The target was the Butirosin biosynthesis protein H N-terminal domain-containing protein from Chloroflexota.

Target sequence: MTLPLVPFEGRMSYCLIKSLQMVLAHQGHTYPVEWLECVSGEPFGFVYIRDKQSFFAVDGYVYHRAGEHLLRTLNYSYTYTSSQDDAAALASLEDALKSGPVVAGMLDMGYLTYIPNHTQLYGSDHAIVVLALQPDAVIVHDPAGYVATPLSLSDFLAAWQRDIYTGKPYGLWQIGAQGKPPTEEEIWEKTLARARENVAWEAGELFPGGPTAFYGPTAMRTLAGDLQAWPEIDLGPLPYFSWQVSAQRCLDSAFFLREKLPAAAAIRWEECQLYGQLQHVSAANERAALPELLERLAEREEEFIAALV

Starting minibinder sequence: MRDRELTFNILGREIILKGIDYESEEQLAQFRELPDEGLREIYQQLDAAGDTEAINFLMNIYYYLKENDR

Here is the predicted structure of the unmutated complex.
């Protein structure tokens, strides 16, 4: 490795983990977001769903798994619930806010009208922190950079009722008290167990009769083969999301692992650099380079998985 | 799936996919003992209709039951 491992600030995404971080901080429990993301398991394991050129973390269509794993590992009581209609949702929110700020998610960002270009964001899932419910508005902290910002109640309800990806409309997270705080060793062991689980998924139907999902090195090689076979195919979210968030996750896990598993951390740093190269050649319209970079990434991921054992 | 209710006749059973909390017993009871063959038939009908919303909702039920129930 010829490049120094330097910390990164400016993380995109991580909206659920960032929102949970804020609620935990309000309770007096301060954690770095990159550490929380790693404990959640999100950086470990990659999936490619061929049908949509979708490449991301292994959670599939159950986006809440990382949040629940995080809270269970840190031994927080919590609920993650939904509601049948606006009235029930508001009643639940009002009750929950008696105990402190809560997380609303997932929301459709297109209805978050405090965002100047919100009409370009319909269908983008998001999580935010609700600080207060007022007669005509909620007051929110949005991890995308909007602080103590009012959102009209009608716009909030429109955003909140639209949860096409998780299937839990009016999704509401409450974080309760921490039980016995886990030791660093207990957190490490649970995180590593989750990491090993997340890197071990095998190819198969994502759902009975649904598209085939490919995982880890096989995902990377299958994507490489597809790009070779269809050189003019739309890259979809790859250069707009997948490369960036994957680079972040690889970097964050490199720092997480470096003290106890320095070989695994070094491999993650190499993978991070490969995602940066994937971003560069995608933006430069040098598509012929993508399959070879993905093959190198697959080789590193194989080595990473072996280093976790 | 808000305000939607879809009815399927699968393997001699009536299966109702309701736009309610997918973790509710009312919703889960419809699917708890449904074999993968039945889920495949429901998926195929939804896919033929282009009903991405209902497909995503069904997938959340499926993964919830695989992880949390017996």

All structures and changes in binding described here were predicted by computation, not measured.

## Variant 1: E67F

Binder E67, in helix 3, formed a salt bridge with target R65. When the binder took on E67F, the predicted result was essentially no change in binding. The phenylalanine lay against target R65 and W201, so new packing may have offset the lost charge pair. The starting design remained the parent sequence.

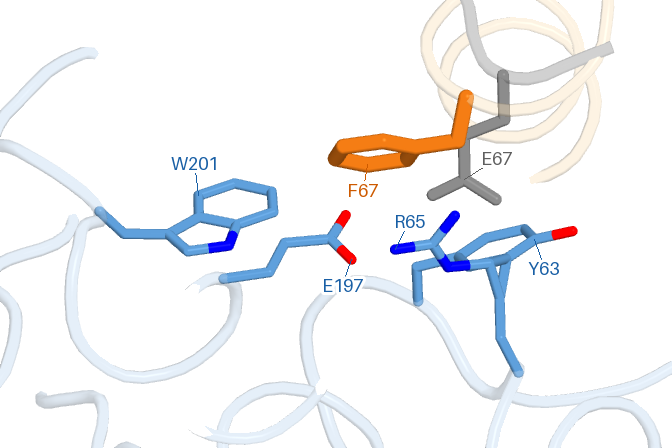
E67F near target R65 and W201, with the old side chain gray, the new one orange and target residues blue. These views use one predicted model apiece and draw its polar contacts as dashes; the discussion ignores those that don't recur across predictions.

## Variant 2: Y43F

Binder Y43, in helix 2, contacted target F207, G209 and G210. With Y43F in place, the binder was predicted to bind better, and the substitution was carried forward. F43 kept the contact with target F207 and rested on P208 instead of the glycines. A ring without a hydroxyl probably suited this nonpolar stretch of loop better.

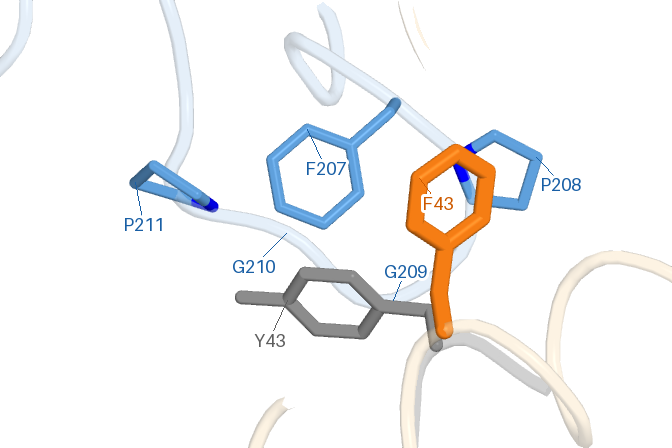
Y43F beside the target loop from F207 to P211.

## Variant 3: Y62G

Binder Y62, in helix 3, lay against target F207 and P208. Versus the parent sequence, Y62G was predicted to bind far worse and was discarded. The variant could not be placed reliably on the target. Glycine removed the aromatic ring and tends to destabilize helices, and either effect could have contributed.

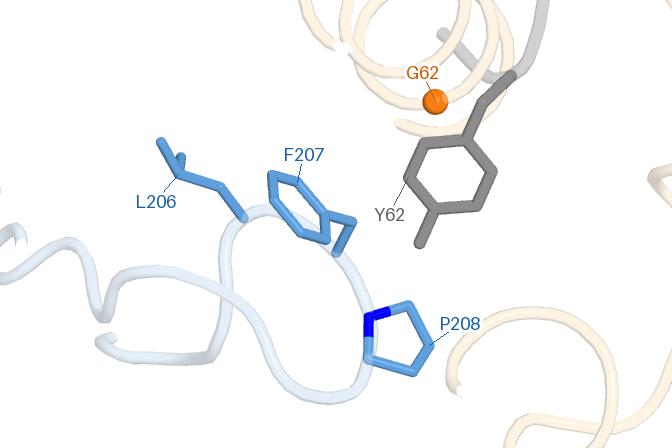
Y62G with target L206, F207 and P208.

## Variant 4: F57H

Binder F57, in helix 3, only grazed target D163. Introducing F57H resulted in a predicted improvement in binding, and this variant became the parent sequence. The histidine formed a hydrogen bond with target D163, suggesting that a polar ring suited the carboxylate better. Elsewhere, binder E53 gained a salt bridge with target R162, while binder N56 and M59 gained contacts with target D163 and Y165, respectively.

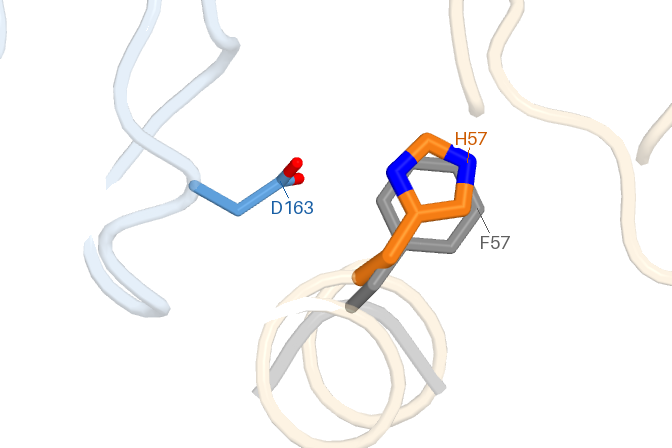
F57H next to target D163.

## Variant 5: E53D

Binder E53, in helix 3, paired with target R162 while touching the like-charged D163. With E53D in place, the binder was expected to bind about as well, and the parent sequence was kept. The shorter aspartate preserved both the salt bridge and the unfavorable neighbor, which probably left the balance unchanged.

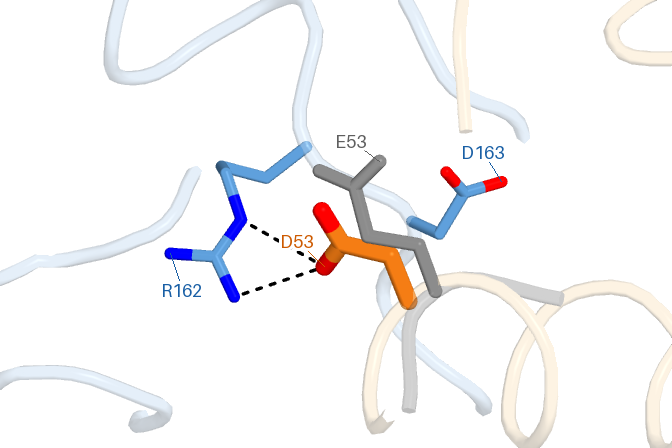
E53D with target R162 and D163.

## Variant 6: R40Y

Binder R40, in helix 2, formed a salt bridge with target E205 and lay along P208 and G209. Relative to the parent sequence, R40Y had far worse predicted binding and was dropped. No dependable model of the complex emerged. A rigid, neutral ring presumably could not replace a flexible cation that reached target E205.

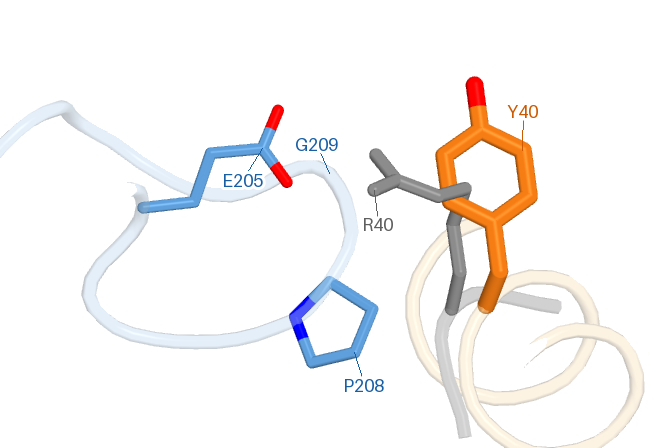
R40Y with target E205, P208 and G209.

## Variant 7: R2P/E53D

Binder R2, in the N-terminal loop, formed a salt bridge with target D86 and hydrogen bonds with Q161 and Y170. Binder E53 contacted target R162 and D163. Taking on R2P/E53D improved predicted binding, and both substitutions were carried forward.

P2 nestled against target Q84, P169 and Y170, D53 kept the glutamate's contacts, and binder H57 lost its hydrogen bond to target D163. Because E53D alone had been neutral, the gain probably came from R2P, alone or in concert with it. The compact proline may have fitted the target's rings while stiffening the binder's terminus.

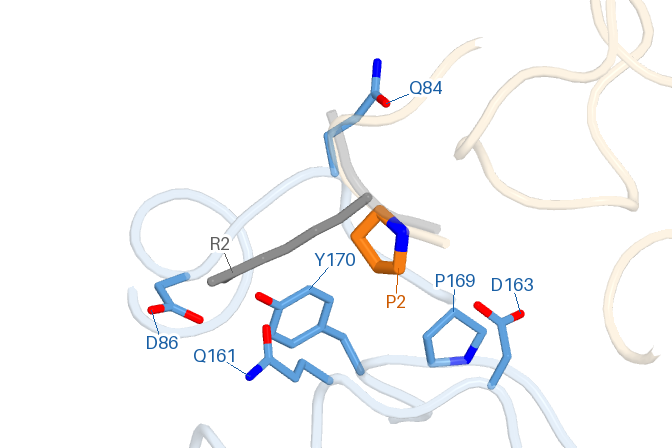
R2P among target Q84, D86, Q161, P169 and Y170.

## Variant 8: E23L/R40E

Binder E23, in a loop, paired with target K168 and lay near the like-charged E68, while binder R40 paired with target E205. With E23L/R40E in place, modelled binding was far worse, and neither substitution was kept.

The binder shifted on the target, and both salt bridges disappeared. L23 touched target Q84 and P169, E40 stayed against target P208 and G209, and binder P2 left target P169 and Y170. Lost charge complementarity was a likely cause, although the two substitutions were not tested separately.

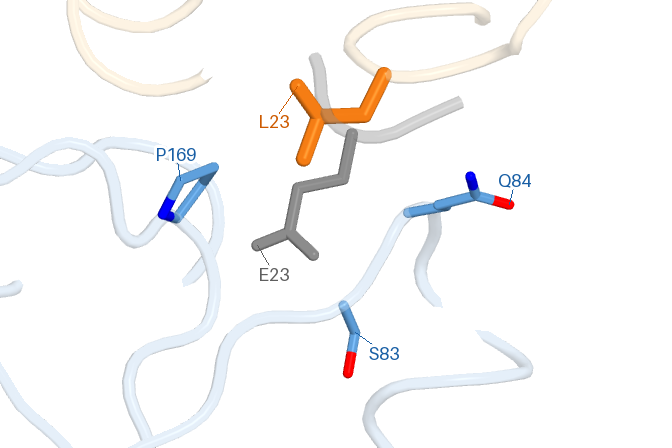
E23L near target S83, Q84 and P169, with the old binder laid onto the new pose.

## Variant 9: Y63A

Binder Y63, in helix 3, contacted target V62, W201 and L206 and formed a hydrogen bond with the L206 backbone. Versus the parent sequence, Y63A was predicted to bind about equally well and was not adopted. The alanine merely brushed target Y165, and binder I55 and N56 lost contacts with target F207 and Y165, respectively. The contacts did not explain why these losses were tolerated.

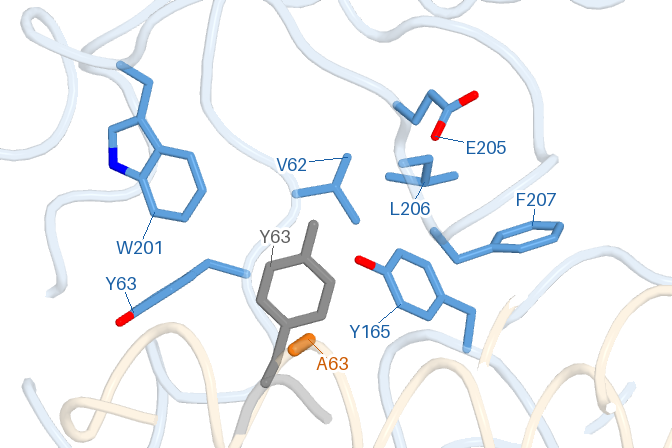
Binder Y63A with target V62, Y165, W201 and L206.

## Variant 10: D21R/Y64G

Binder D21, in a loop, formed a salt bridge with target K168 and a hydrogen bond with the S82 backbone. Binder Y64, in helix 3, scarcely reached target R65. Introducing D21R/Y64G resulted in a large predicted loss of binding, and the parent sequence stood. No bound arrangement could be assigned with confidence. Arginine may have repelled target K168, or glycine may have loosened the helix, but their effects could not be separated.

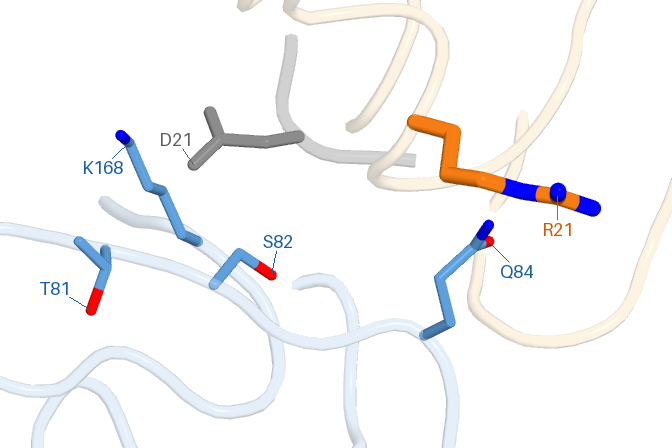
D21R near target S82 and K168, with the variant laid onto the earlier design's pose.

## Variant 11: Q45E

Binder Q45, in helix 2, had no consistent contact with the target. With Q45E in place, the binder was expected to bind much the same, and the substitution was set aside. E45 likewise found no steady partner, which probably explained the tolerance, although binder I55 lost contact with target F207 and binder E67 lost its salt bridge with target R65.

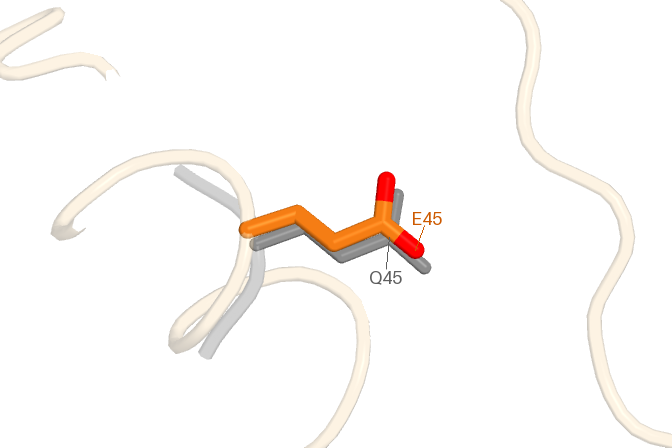
Q45E, with no target residue close enough to be drawn.

## Variant 12: D3S/G19T

Binder D3, in strand 1, sat near the like-charged target D85, and binder G19, in strand 2, lightly touched target Q84. Compared with the parent sequence, D3S/G19T was predicted to bind far worse and was discarded.

S3 touched target Q84 and formed a backbone-to-backbone hydrogen bond with it, whereas T19 made no stable contact. Binder M1 moved from target D163 to Q161 and Y170, and binder P2 lost target P169 and Y170. This rearrangement, or strain from replacing glycine with a branched residue, may have been responsible; neither substitution was isolated.

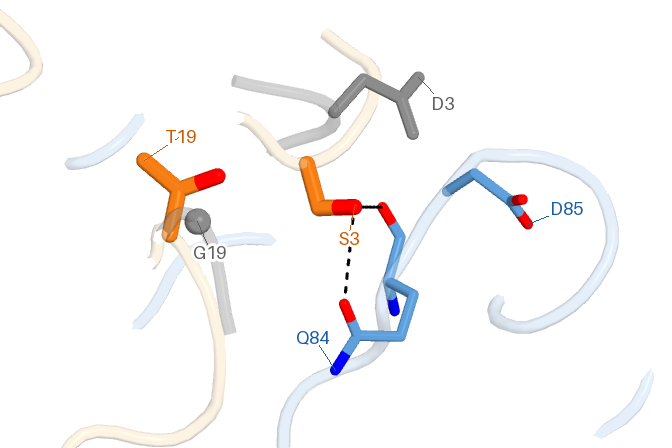
D3S/G19T with target Q84 and D85.

## Variant 13: D3G/Y63A

Binder D3 still lay near target D85, and binder Y63 against target V62, W201 and L206. When the binder took on D3G/Y63A, predicted binding improved, and both substitutions were retained.

G3 formed a backbone-to-backbone hydrogen bond with target Q84, A63 barely reached target Y165, and binder D21 no longer rested on target S82. Y63A alone had been neutral, which pointed to D3G or the combination. Removing the charge and pairing the backbones may have helped, but D3S/G19T had done both too. Glycine's flexibility, or the absence of G19T, may have let binder P2 keep its contacts here.

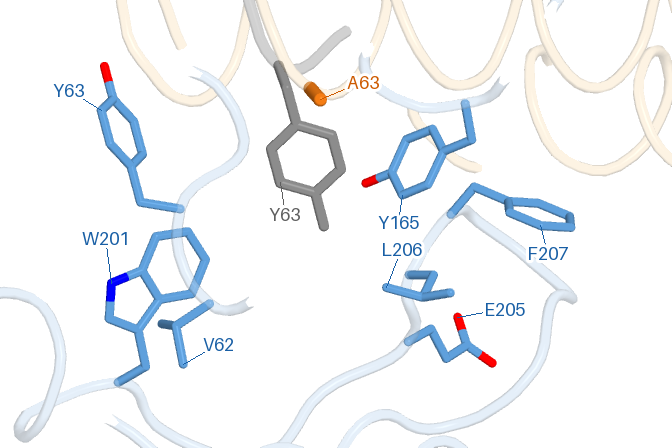
Binder Y63A near target V62, Y165, W201 and L206.

## Variant 14: M1K/E67W

Binder M1, at the N-terminus, made a backbone hydrogen bond to target D163, and binder E67 rested against target R65. With M1K/E67W in place, computed binding was far worse, and the parent sequence was kept. The complex could not be modelled reliably, so contacts offered no explanation. The earlier tolerance of E67F did not establish that the bulkier tryptophan would fit, and either substitution could have been responsible.

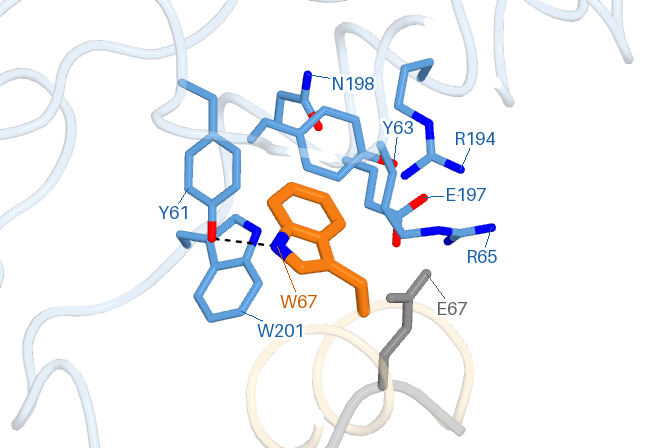
E67W near target Y61, Y63, R65 and W201.

## Final design and target preferences

The best design was variant 13, which carried R2P/D3G/Y43F/E53D/F57H/Y63A and was predicted to bind far better than the start, with a confidently modelled interface.

Final sequence: MPGRELTFNILGREIILKGIDYESEEQLAQFRELPDEGLREIFQQLDAAGDTDAINHLMNIYAYLKENDR

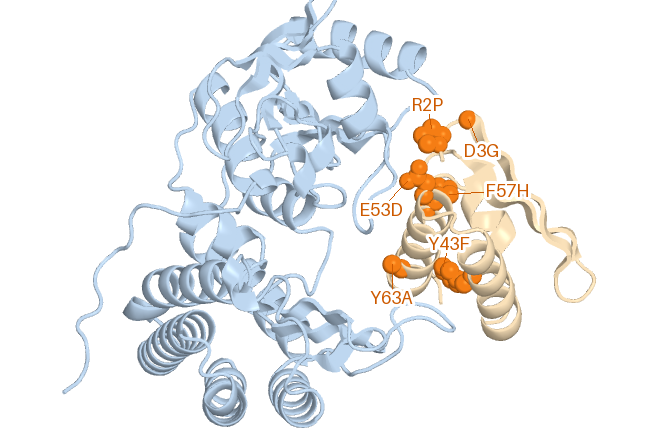
The whole final complex, with the target pale blue, the binder pale orange and side chains that differ from the start as orange spheres.

The predictions favored nonpolar cover for target L206, F207 and P208, supplied by binder L39, F43, M59 and Y62, with phenylalanine preferred to tyrosine at position 43. Target residues R162 to G167 mostly took polar partners. An acid of either length at binder position 53 paired with target R162, and binder N56 and N60, never varied, formed hydrogen bonds with the target backbone. Histidine was favored over phenylalanine at binder position 57, although its hydrogen bond did not persist. Near target Q84, P169 and Y170, the models favored proline at binder position 2 and glycine at position 3, each tested only alongside another substitution.

The predictions also favored keeping a cation at binder position 40, facing target E205, and acids at positions 21 and 23, facing target K168, although the evidence for the acids came from double substitutions. Binder positions 45, 63 and 67 tolerated the single substitutions tried. The changes to avoid were stripping the ring from binder Y62, removing or reversing the charges facing target E205 and K168, and possibly any that displaced binder P2 from target P169 and Y170.